The target was the UPF0102 protein FGL98_13345.

Target sequence: MTDVSPPAAKEPGAERRRADPRHDLGRRGEETAARYLQSRGLVLIDRNWRCREGEIDIVALDEGADTLVVVEVKTRTSTRFGTPVEAVTPVKAARLRRLASCWLRDHPLGVARVRIDVIGVLAPRGGRPQITHISDVTS

Starting binder: MSKEELEEILEEIYRDAMIALYKLKKRLIKEVEKEGDKDAEEKIKEIKDTINEIREKVRAIYEYLMEIIRRL

This is the structural model for those sequences.
């Protein structure tokens, strides 16, 4: 029996260090976020996409809303300095929208809307990951 | 070819497949709606279910191959 989860995204910096614990944490966090998004009915399209202006962690599709969803994933092992999901500033949101436009230029889909989501993954060393999902951070 | 390059190729294939399936789904639904037959709702449900089955298989293949690549 195969119980297949959404694929883990490949990080652009994977060649820096093979055994880097920070790299492994980020990869596991993105895998957790991807599985969560799929469980909510989103169709995962792309991961760790890069262009000259930056990178997108996850690209997904909310078909019911005809919406491309650009997802920023933030992974932490603790909440020492506040929540694991910090507010996305207007500057950051604008950058993510530009990146979404870049992605759509390269991969025309004909969607009606674009939205930015943030997934916080709190991954304590000895515990289960906890997900915080902020949908449509610009509304 | 490095592990990272193989992973990138597989990710590109996955992305392209998922984009193609989305475009096909929209096109088929549009054609069924244009026909206007009595059974349009049933046909659309069949299209959606079939596309979802294909997506599940694409994801399963991706996961299997990614595991192989990571063990290299």
């Amino acid at each position: 029996m195969t119980d297949v989860s959404p694929p883990a995204a490949k990080e652009p910096g994977a060649e820096r260090r093979r055994a880097d614990p920070r790299h492994d944490l980020g990869r596991r966090g993105e895998e957790t976020a991807a599985r969560y998004l799929q469980s909510r009915g989103l169709v995962l399209i792309d991961r760790n996409w890069r262009c000259r202006e930056g990178e997108i962690d996850i690209v997904a599709l909310d078909e019911g809303a005809d919406t491309l969803v650009v997802v920023e994933v933030k992974t932490r092992t603790s909440t020492r300095f506040g929540t694991p999901v910090e507010a996305v500033t207007p500057v950051k949101a604008a950058r993510l929208r530009r990146l979404a436009s870049c992605w759509l230029r390269d991969h025309p889909l004909g969607v009606a809307r674009v939205r930015i989501d943030v997934i916080g993954v709190l991954a304590p060393r000895g515990g289960r990951p906890q997900i915080t999902h902020i949908s449509d951070v610009t509304s | 070819m490095s592990k990272e390059e193989l992973e990138e190729i597989l990710e590109e294939i996955y992305r392209d497949a998922m984009i193609a399936l989305y475009k096909l789904k929209k096109r088929l639904i549009k054609e069924v709606e244009k026909e206007g037959d009595k059974d349009a709702e049933e046909k659309i449900k069949e299209i959606k279910d079939t596309i979802n089955e294909i997506r599940e298989k694409v994801r399963a293949i991706y996961e299997y191959l990614m595991e192989i690549i990571r063990r290299l």

None of these binders was made or assayed, so every structure and binding outcome is a prediction.

## Variant 1: E63->M

Consider E63->M, in the binder's second helix. Relative to the starting sequence, predicted affinity was lowered, and the edit was dropped. Neither the glutamate nor the methionine made a lasting contact with the target, so the contacts did not explain the loss.

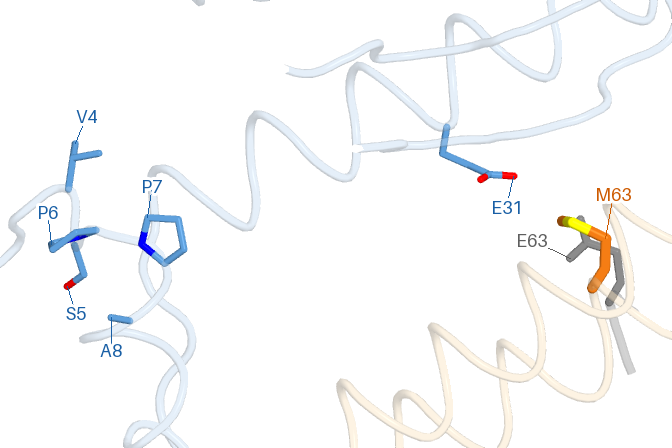
Binder edit E63->M, with the old side chain in gray, the new one in orange, and target residues V4 to A8 and E31 in blue. In every panel, a dashed line is a polar contact in that particular model; the text counts only contacts that most of the models share.

## Variant 2: Y62->W and E63->Y

With Y62->W and E63->Y present in helix 2, the binder's modelled hold on the target loosened. Neither position engaged the target steadily before or after. The pose shifted, however, and binder M18 moved from target I45 to V43. The larger rings may have acted indirectly, and neither was kept.

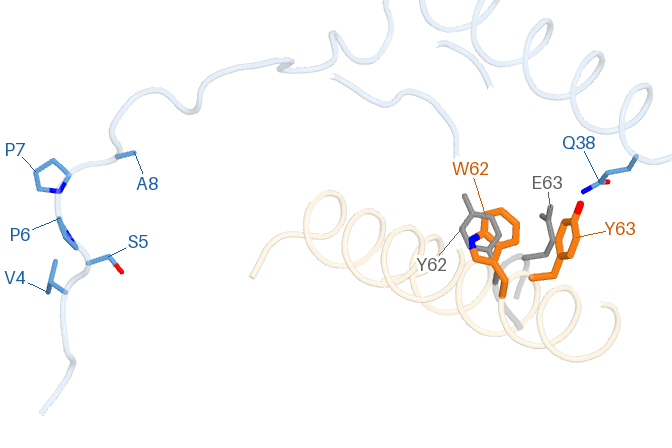
Binder edits Y62->W and E63->Y, with target V4 to A8 and Q38.

## Variant 3: E4->N and E56->N

Predicted binding after E4->N in helix 1 and E56->N in helix 2 was about the same. The pose moved, but neither the acids nor the neutral amides replacing them had a steady partner on the target. The starting design remained the parent sequence.

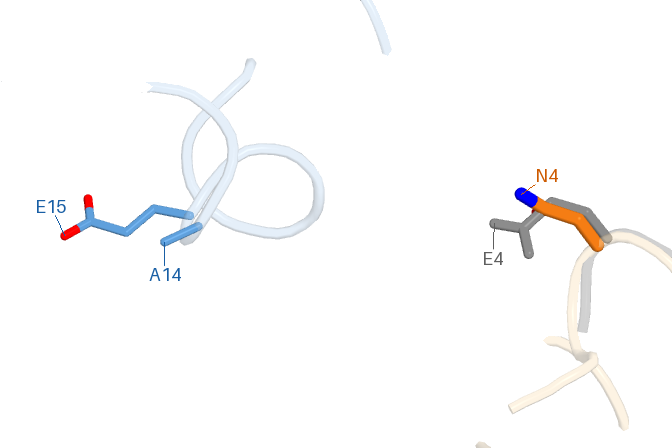
Binder edit E4->N, with target A14 and E15.

## Variant 4: K23->H

Upon K23->H, in helix 1, the complex was predicted to form more readily, and this variant became the parent sequence. Like the lysine, the histidine hydrogen-bonded to the backbone of target P108 and lay against L109 in the same loop.

The difference appeared next door. As the pose shifted, binder Y22 left target E63 and D66 and hydrogen-bonded to the L109 backbone instead. A compact ring that can still donate a hydrogen bond may have seated the helix against this loop better than a flexible lysine did.

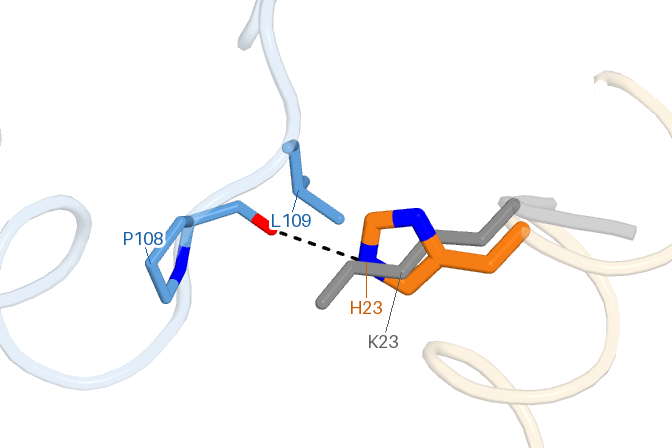
Binder edit K23->H, with target P108 and L109.

## Variant 5: E4->Q

Next came E4->Q, near the start of helix 1, which left predicted affinity about level with the parent sequence. Neither side chain held on to the target, again suggesting that this charge mattered little. The edit was not carried forward.

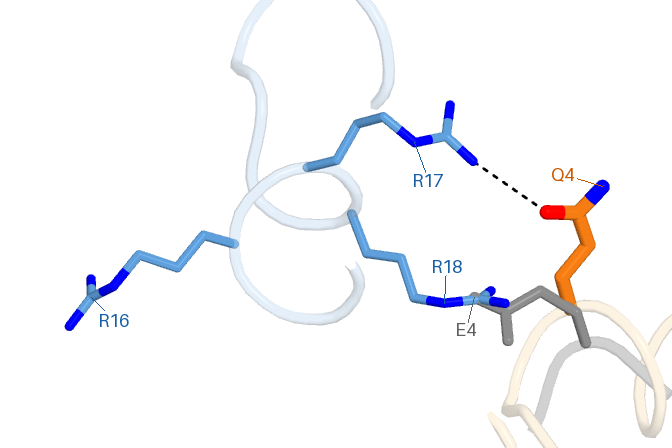
Binder edit E4->Q, with target R16, R17 and R18.

## Variant 6: Y22->F and H23->N

When helix 1 carried Y22->F and H23->N, the computed hold slackened. Binder F22 touched target L61, E63, L109 and V111, but had no hydroxyl for the L109 backbone. Binder N23 lost the bond to target P108 and only grazed the loop. New links from binder K26 to target D66 and the G110 backbone apparently did not compensate. The cost could not be divided between the edits, and both were dropped.

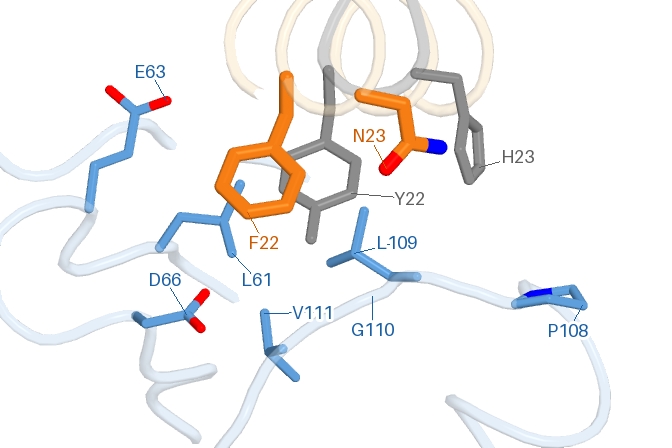
Binder edits Y22->F and H23->N, with target L61, E63, D66 and P108 to V111.

## Variant 7: H23->V

Binding after H23->V was predicted to be far weaker, so H23 stayed. Valine still rested on target L109, but its side chain could not hydrogen-bond to the P108 backbone. The pose shifted: binder Y22 and K26 found target D66, while binder Y14 lost its packing against target L44 and I45. Losing the polar anchor probably unsettled the helix well beyond position 23, and valine's poor fit to helices may have added to that.

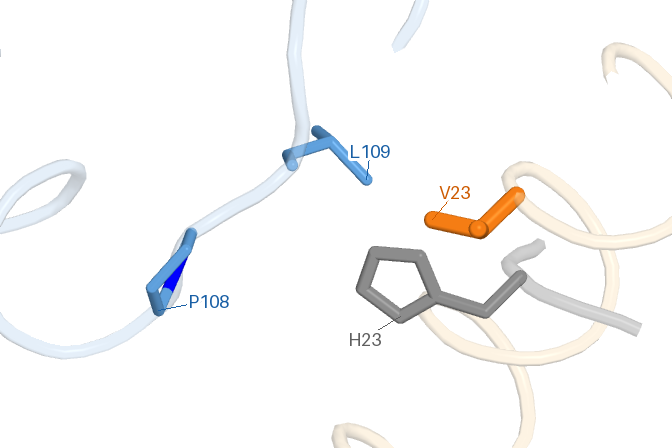
Binder edit H23->V, with target P108 and L109.

## Variant 8: R55->I

Upon R55->I, in helix 2, the modelled complex formed less readily, and the edit was discarded. The arginine had lain across target V43 and made a salt bridge with target E63. Isoleucine, shorter and uncharged, lost the bridge and scarcely reached V43. Binder M18 also slipped off target I45, and binder Y22 lost its bond to the target L109 backbone.

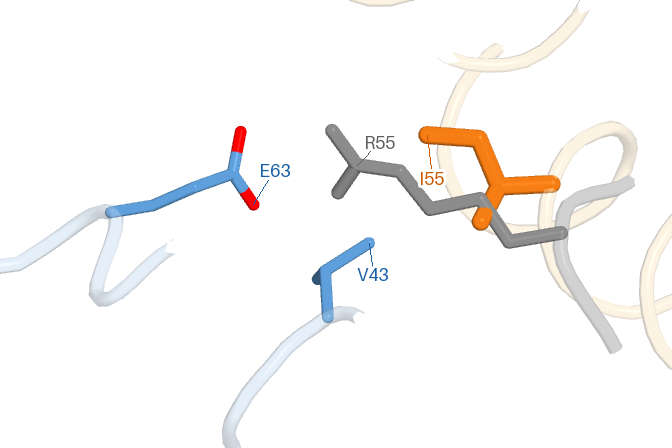
Binder edit R55->I, with target V43 and E63.

## Variant 9: R55->V

Take R55->V at the same position. Relative to the parent sequence, predicted affinity fell. Valine hardly brushed target V43 and offered target E63 no charge, and the same contacts of binder M18 and Y22 disappeared. The site seemed to need reach and a positive tip, which a small hydrophobic residue could not supply. R55 stayed.

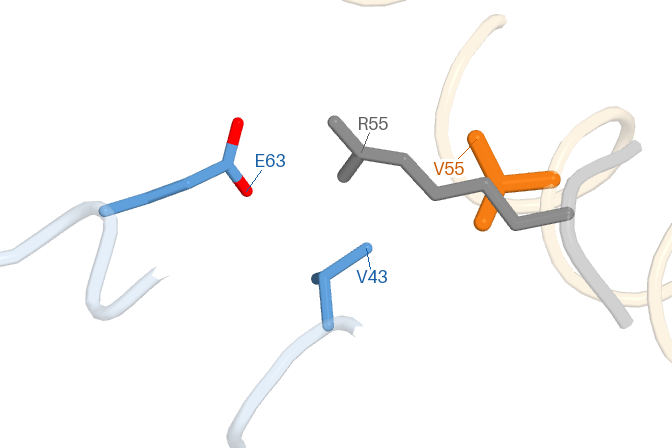
Binder edit R55->V, with target V43 and E63.

## Variant 10: R15->S and I19->L

With R15->S and I19->L in helix 1, the predicted hold loosened drastically, and the binder could no longer be placed reliably on the target. In the parent sequence, R15 had made a salt bridge with target D46, hydrogen-bonded to H107 and leaned on W103. Binder I19 had nestled among target I45, W103, H107 and L109. Serine was probably too short to replace the arginine, though leucine's different branching could also have contributed. Neither edit was kept.

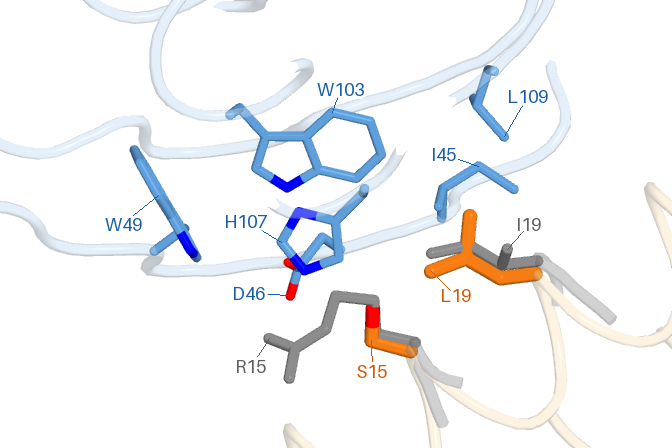
Binder edits R15->S and I19->L, with target I45, D46, W49, W103, H107 and L109.

## Variant 11: H23->D

Computed binding after H23->D was weaker, leaving the parent sequence unchanged. Aspartate only skimmed target P108 to G110, and binder Y22 swung from the target L109 backbone back to E63 and D66. A carboxylate cannot donate a hydrogen bond to a backbone carbonyl. Since asparagine had also missed the bond, the position seemed to require both a donor and enough length to deliver it.

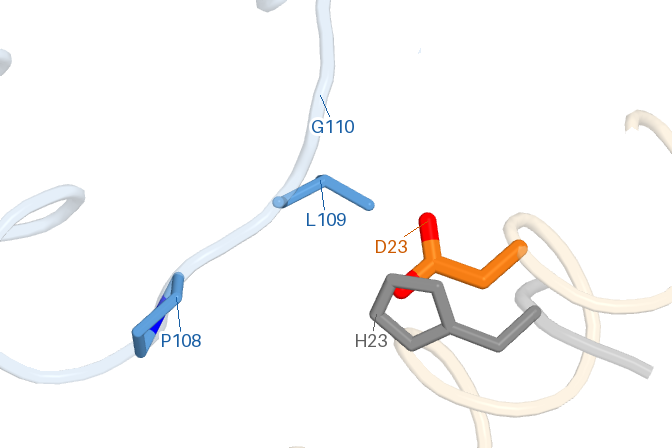
Binder edit H23->D, with target P108, L109 and G110.

## Variant 12: Y14->T and R55->M

Upon Y14->T in helix 1 and R55->M in helix 2, the complex was expected to form less readily. Binder Y14 had hydrogen-bonded to the backbone of target L44 and covered L44 and I45, whereas threonine made no persistent contact. Methionine, despite its length, barely met target V43 and could not pair with target E63. Either loss could have been responsible, and both edits were set aside.

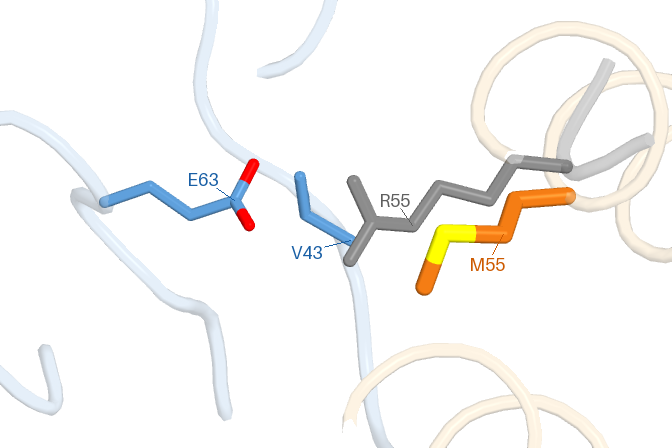
Binder edit R55->M, with target V43 and E63.

## Variant 13: Y22->W

Consider Y22->W, in helix 1. Predicted affinity dropped below that of the parent sequence, so Y22 stayed. Tryptophan preserved the contacts with target L61 and L109, including the backbone hydrogen bond, and added one with target E63. Farther away, binder K3 came near the like-charged target R18, but nothing at position 22 clearly accounted for the loss.

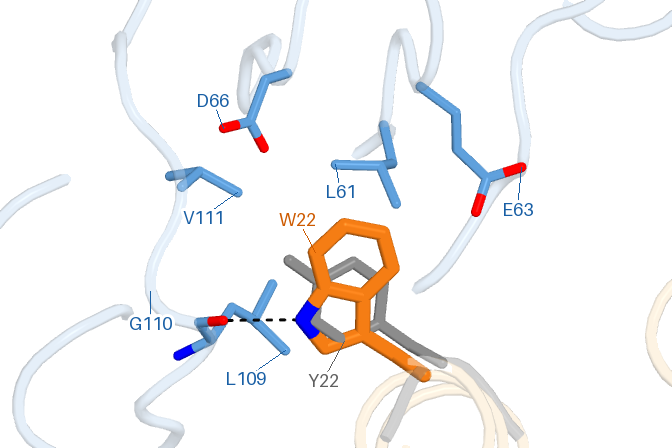
Binder edit Y22->W, with target L61, E63, D66 and L109 to V111.

## Variant 14: Y14->L

With Y14->L in place, the binder's modelled grip weakened, and the edit was dropped. Leucine lost the hydrogen bond to the target L44 backbone and made only glancing contact with I45. This single edit suggested that hydrophobicity alone was not enough along this strand, where the backbone offered polar partners.

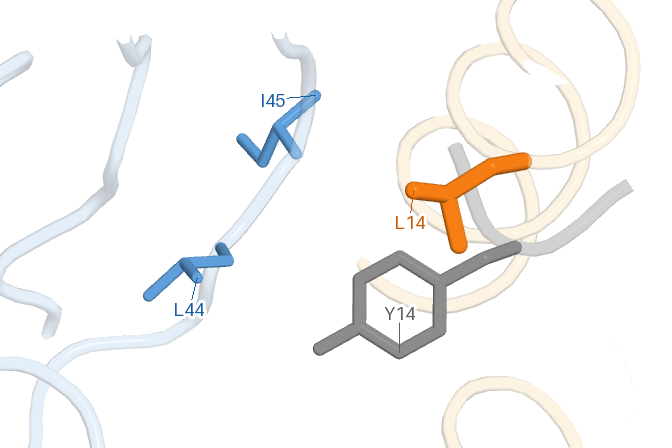
Binder edit Y14->L, with target L44 and I45.

## Variant 15: Y14->H and E63->D

Predicted binding after Y14->H in helix 1 and E63->D in helix 2 was stronger, and both edits entered the parent sequence. Histidine stayed against target I45 and hydrogen-bonded to its backbone, one residue along from the tyrosine's partner. Binder D63 formed a salt bridge with target R35, where the glutamate had made no steady contact. Both were plausible gains, but neither was tried alone.

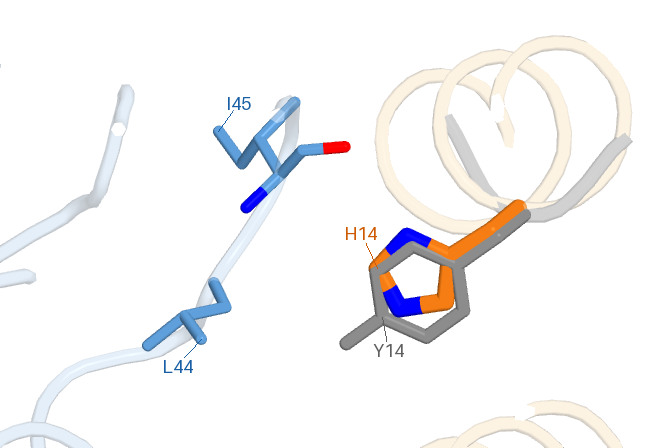
Binder edit Y14->H, with target L44 and I45.

## Variant 16: E11->N, K30->R and N52->R

Upon E11->N and K30->R in helix 1 and N52->R in helix 2, the computed complex formed more readily, and all three edits were carried forward. Binder E11 had touched target R47 while sitting close to the like-charged D46. Asparagine removed that repulsion and hydrogen-bonded to the R47 backbone. Binder positions 30 and 52 had no regular target partner before or after. N11 therefore offered the most visible explanation, although its effect was not isolated.

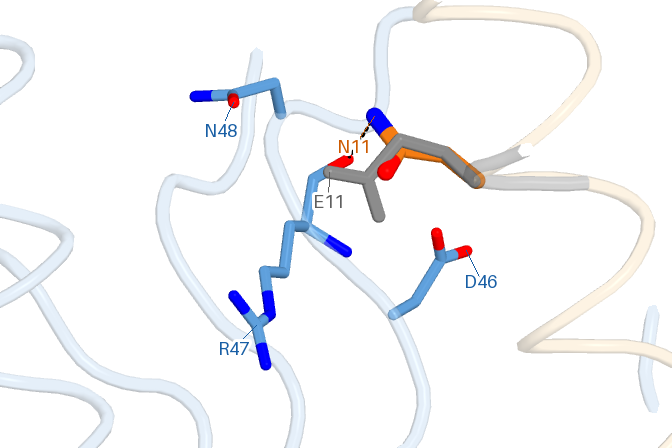
Binder edit E11->N, with target D46, R47 and N48.

## Variant 17: R15->V and M18->T

Take R15->V and M18->T, both in helix 1. Relative to the parent sequence, predicted affinity fell sharply, and the pair was rejected. Valine still touched target I45, D46 and H107, but lost the D46 salt bridge, the H107 hydrogen bond and the contact with W103. Threonine only brushed the target strand where methionine had rested on I45. Binder N11 and Y22 also lost their bonds to the target backbone, suggesting a disturbance along the helix.

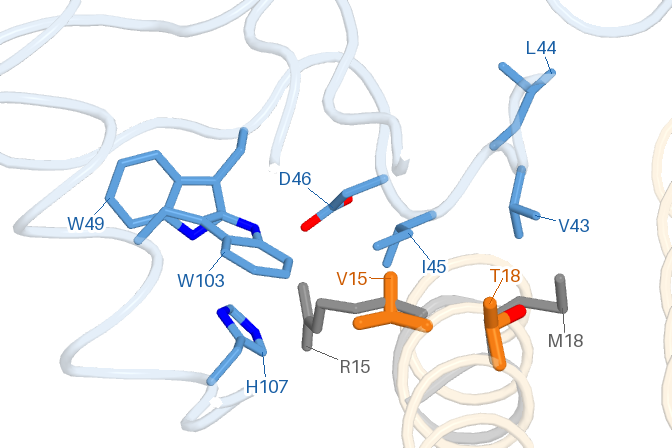
Binder edits R15->V and M18->T, with target V43 to D46, W49, W103 and H107.

## What the target wanted

The best design was variant 16, predicted to bind far better than the start and modelled with a confident interface. It carried E11->N, Y14->H, K23->H, K30->R, N52->R and E63->D.

Final binder: MSKEELEEILNEIHRDAMIALYHLKKRLIREVEKEGDKDAEEKIKEIKDTIREIREKVRAIYDYLMEIIRRL

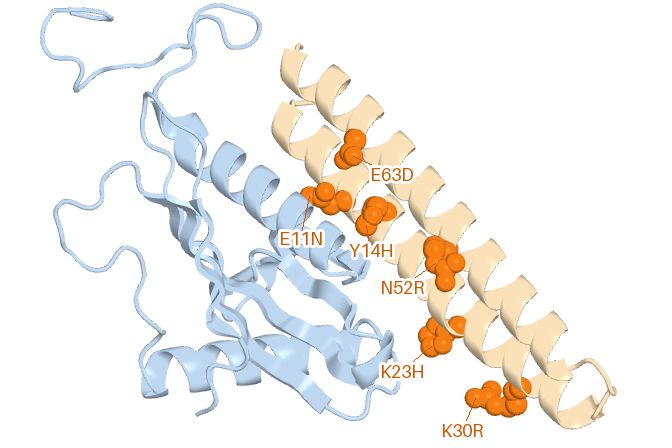
The whole final complex, with the target in pale blue, the binder in pale orange, and side chains that differ from the start as orange spheres.

The predictions favored a binder whose first helix ran along the target's V43 to R47 strand and on to its H107 to L109 loop, hydrogen-bonding to backbone at both ends. At the strand, that meant a neutral amide at binder position 11 and a polar ring at 14. At the loop, it meant tyrosine at 22 and histidine at 23, the only gain traced to a single edit. In between, binder R15 paired with target D46 and H107, while the hydrophobic binder residues M18 and I19 covered target I45.

Around that core, the models favored long, positive side chains. Binder R55 spanned target V43 and shared target E63 with binder K25. Binder E7 and R70 made salt bridges with target R27 and E31, respectively, though they and K25 were never varied. An acid at binder position 63 fared best, even though its bridge to target R35 did not persist in the final model.

The predictions argued against short or purely aliphatic residues at binder positions 14 and 23, tryptophan at 22, and uncharged hydrophobic residues at 55. Both variants lacking R15 fared very poorly, although each carried a second edit. Overall, the models favored side chains that could lie against the target's hydrophobic surface and still deliver a hydrogen bond or a charge at its edge.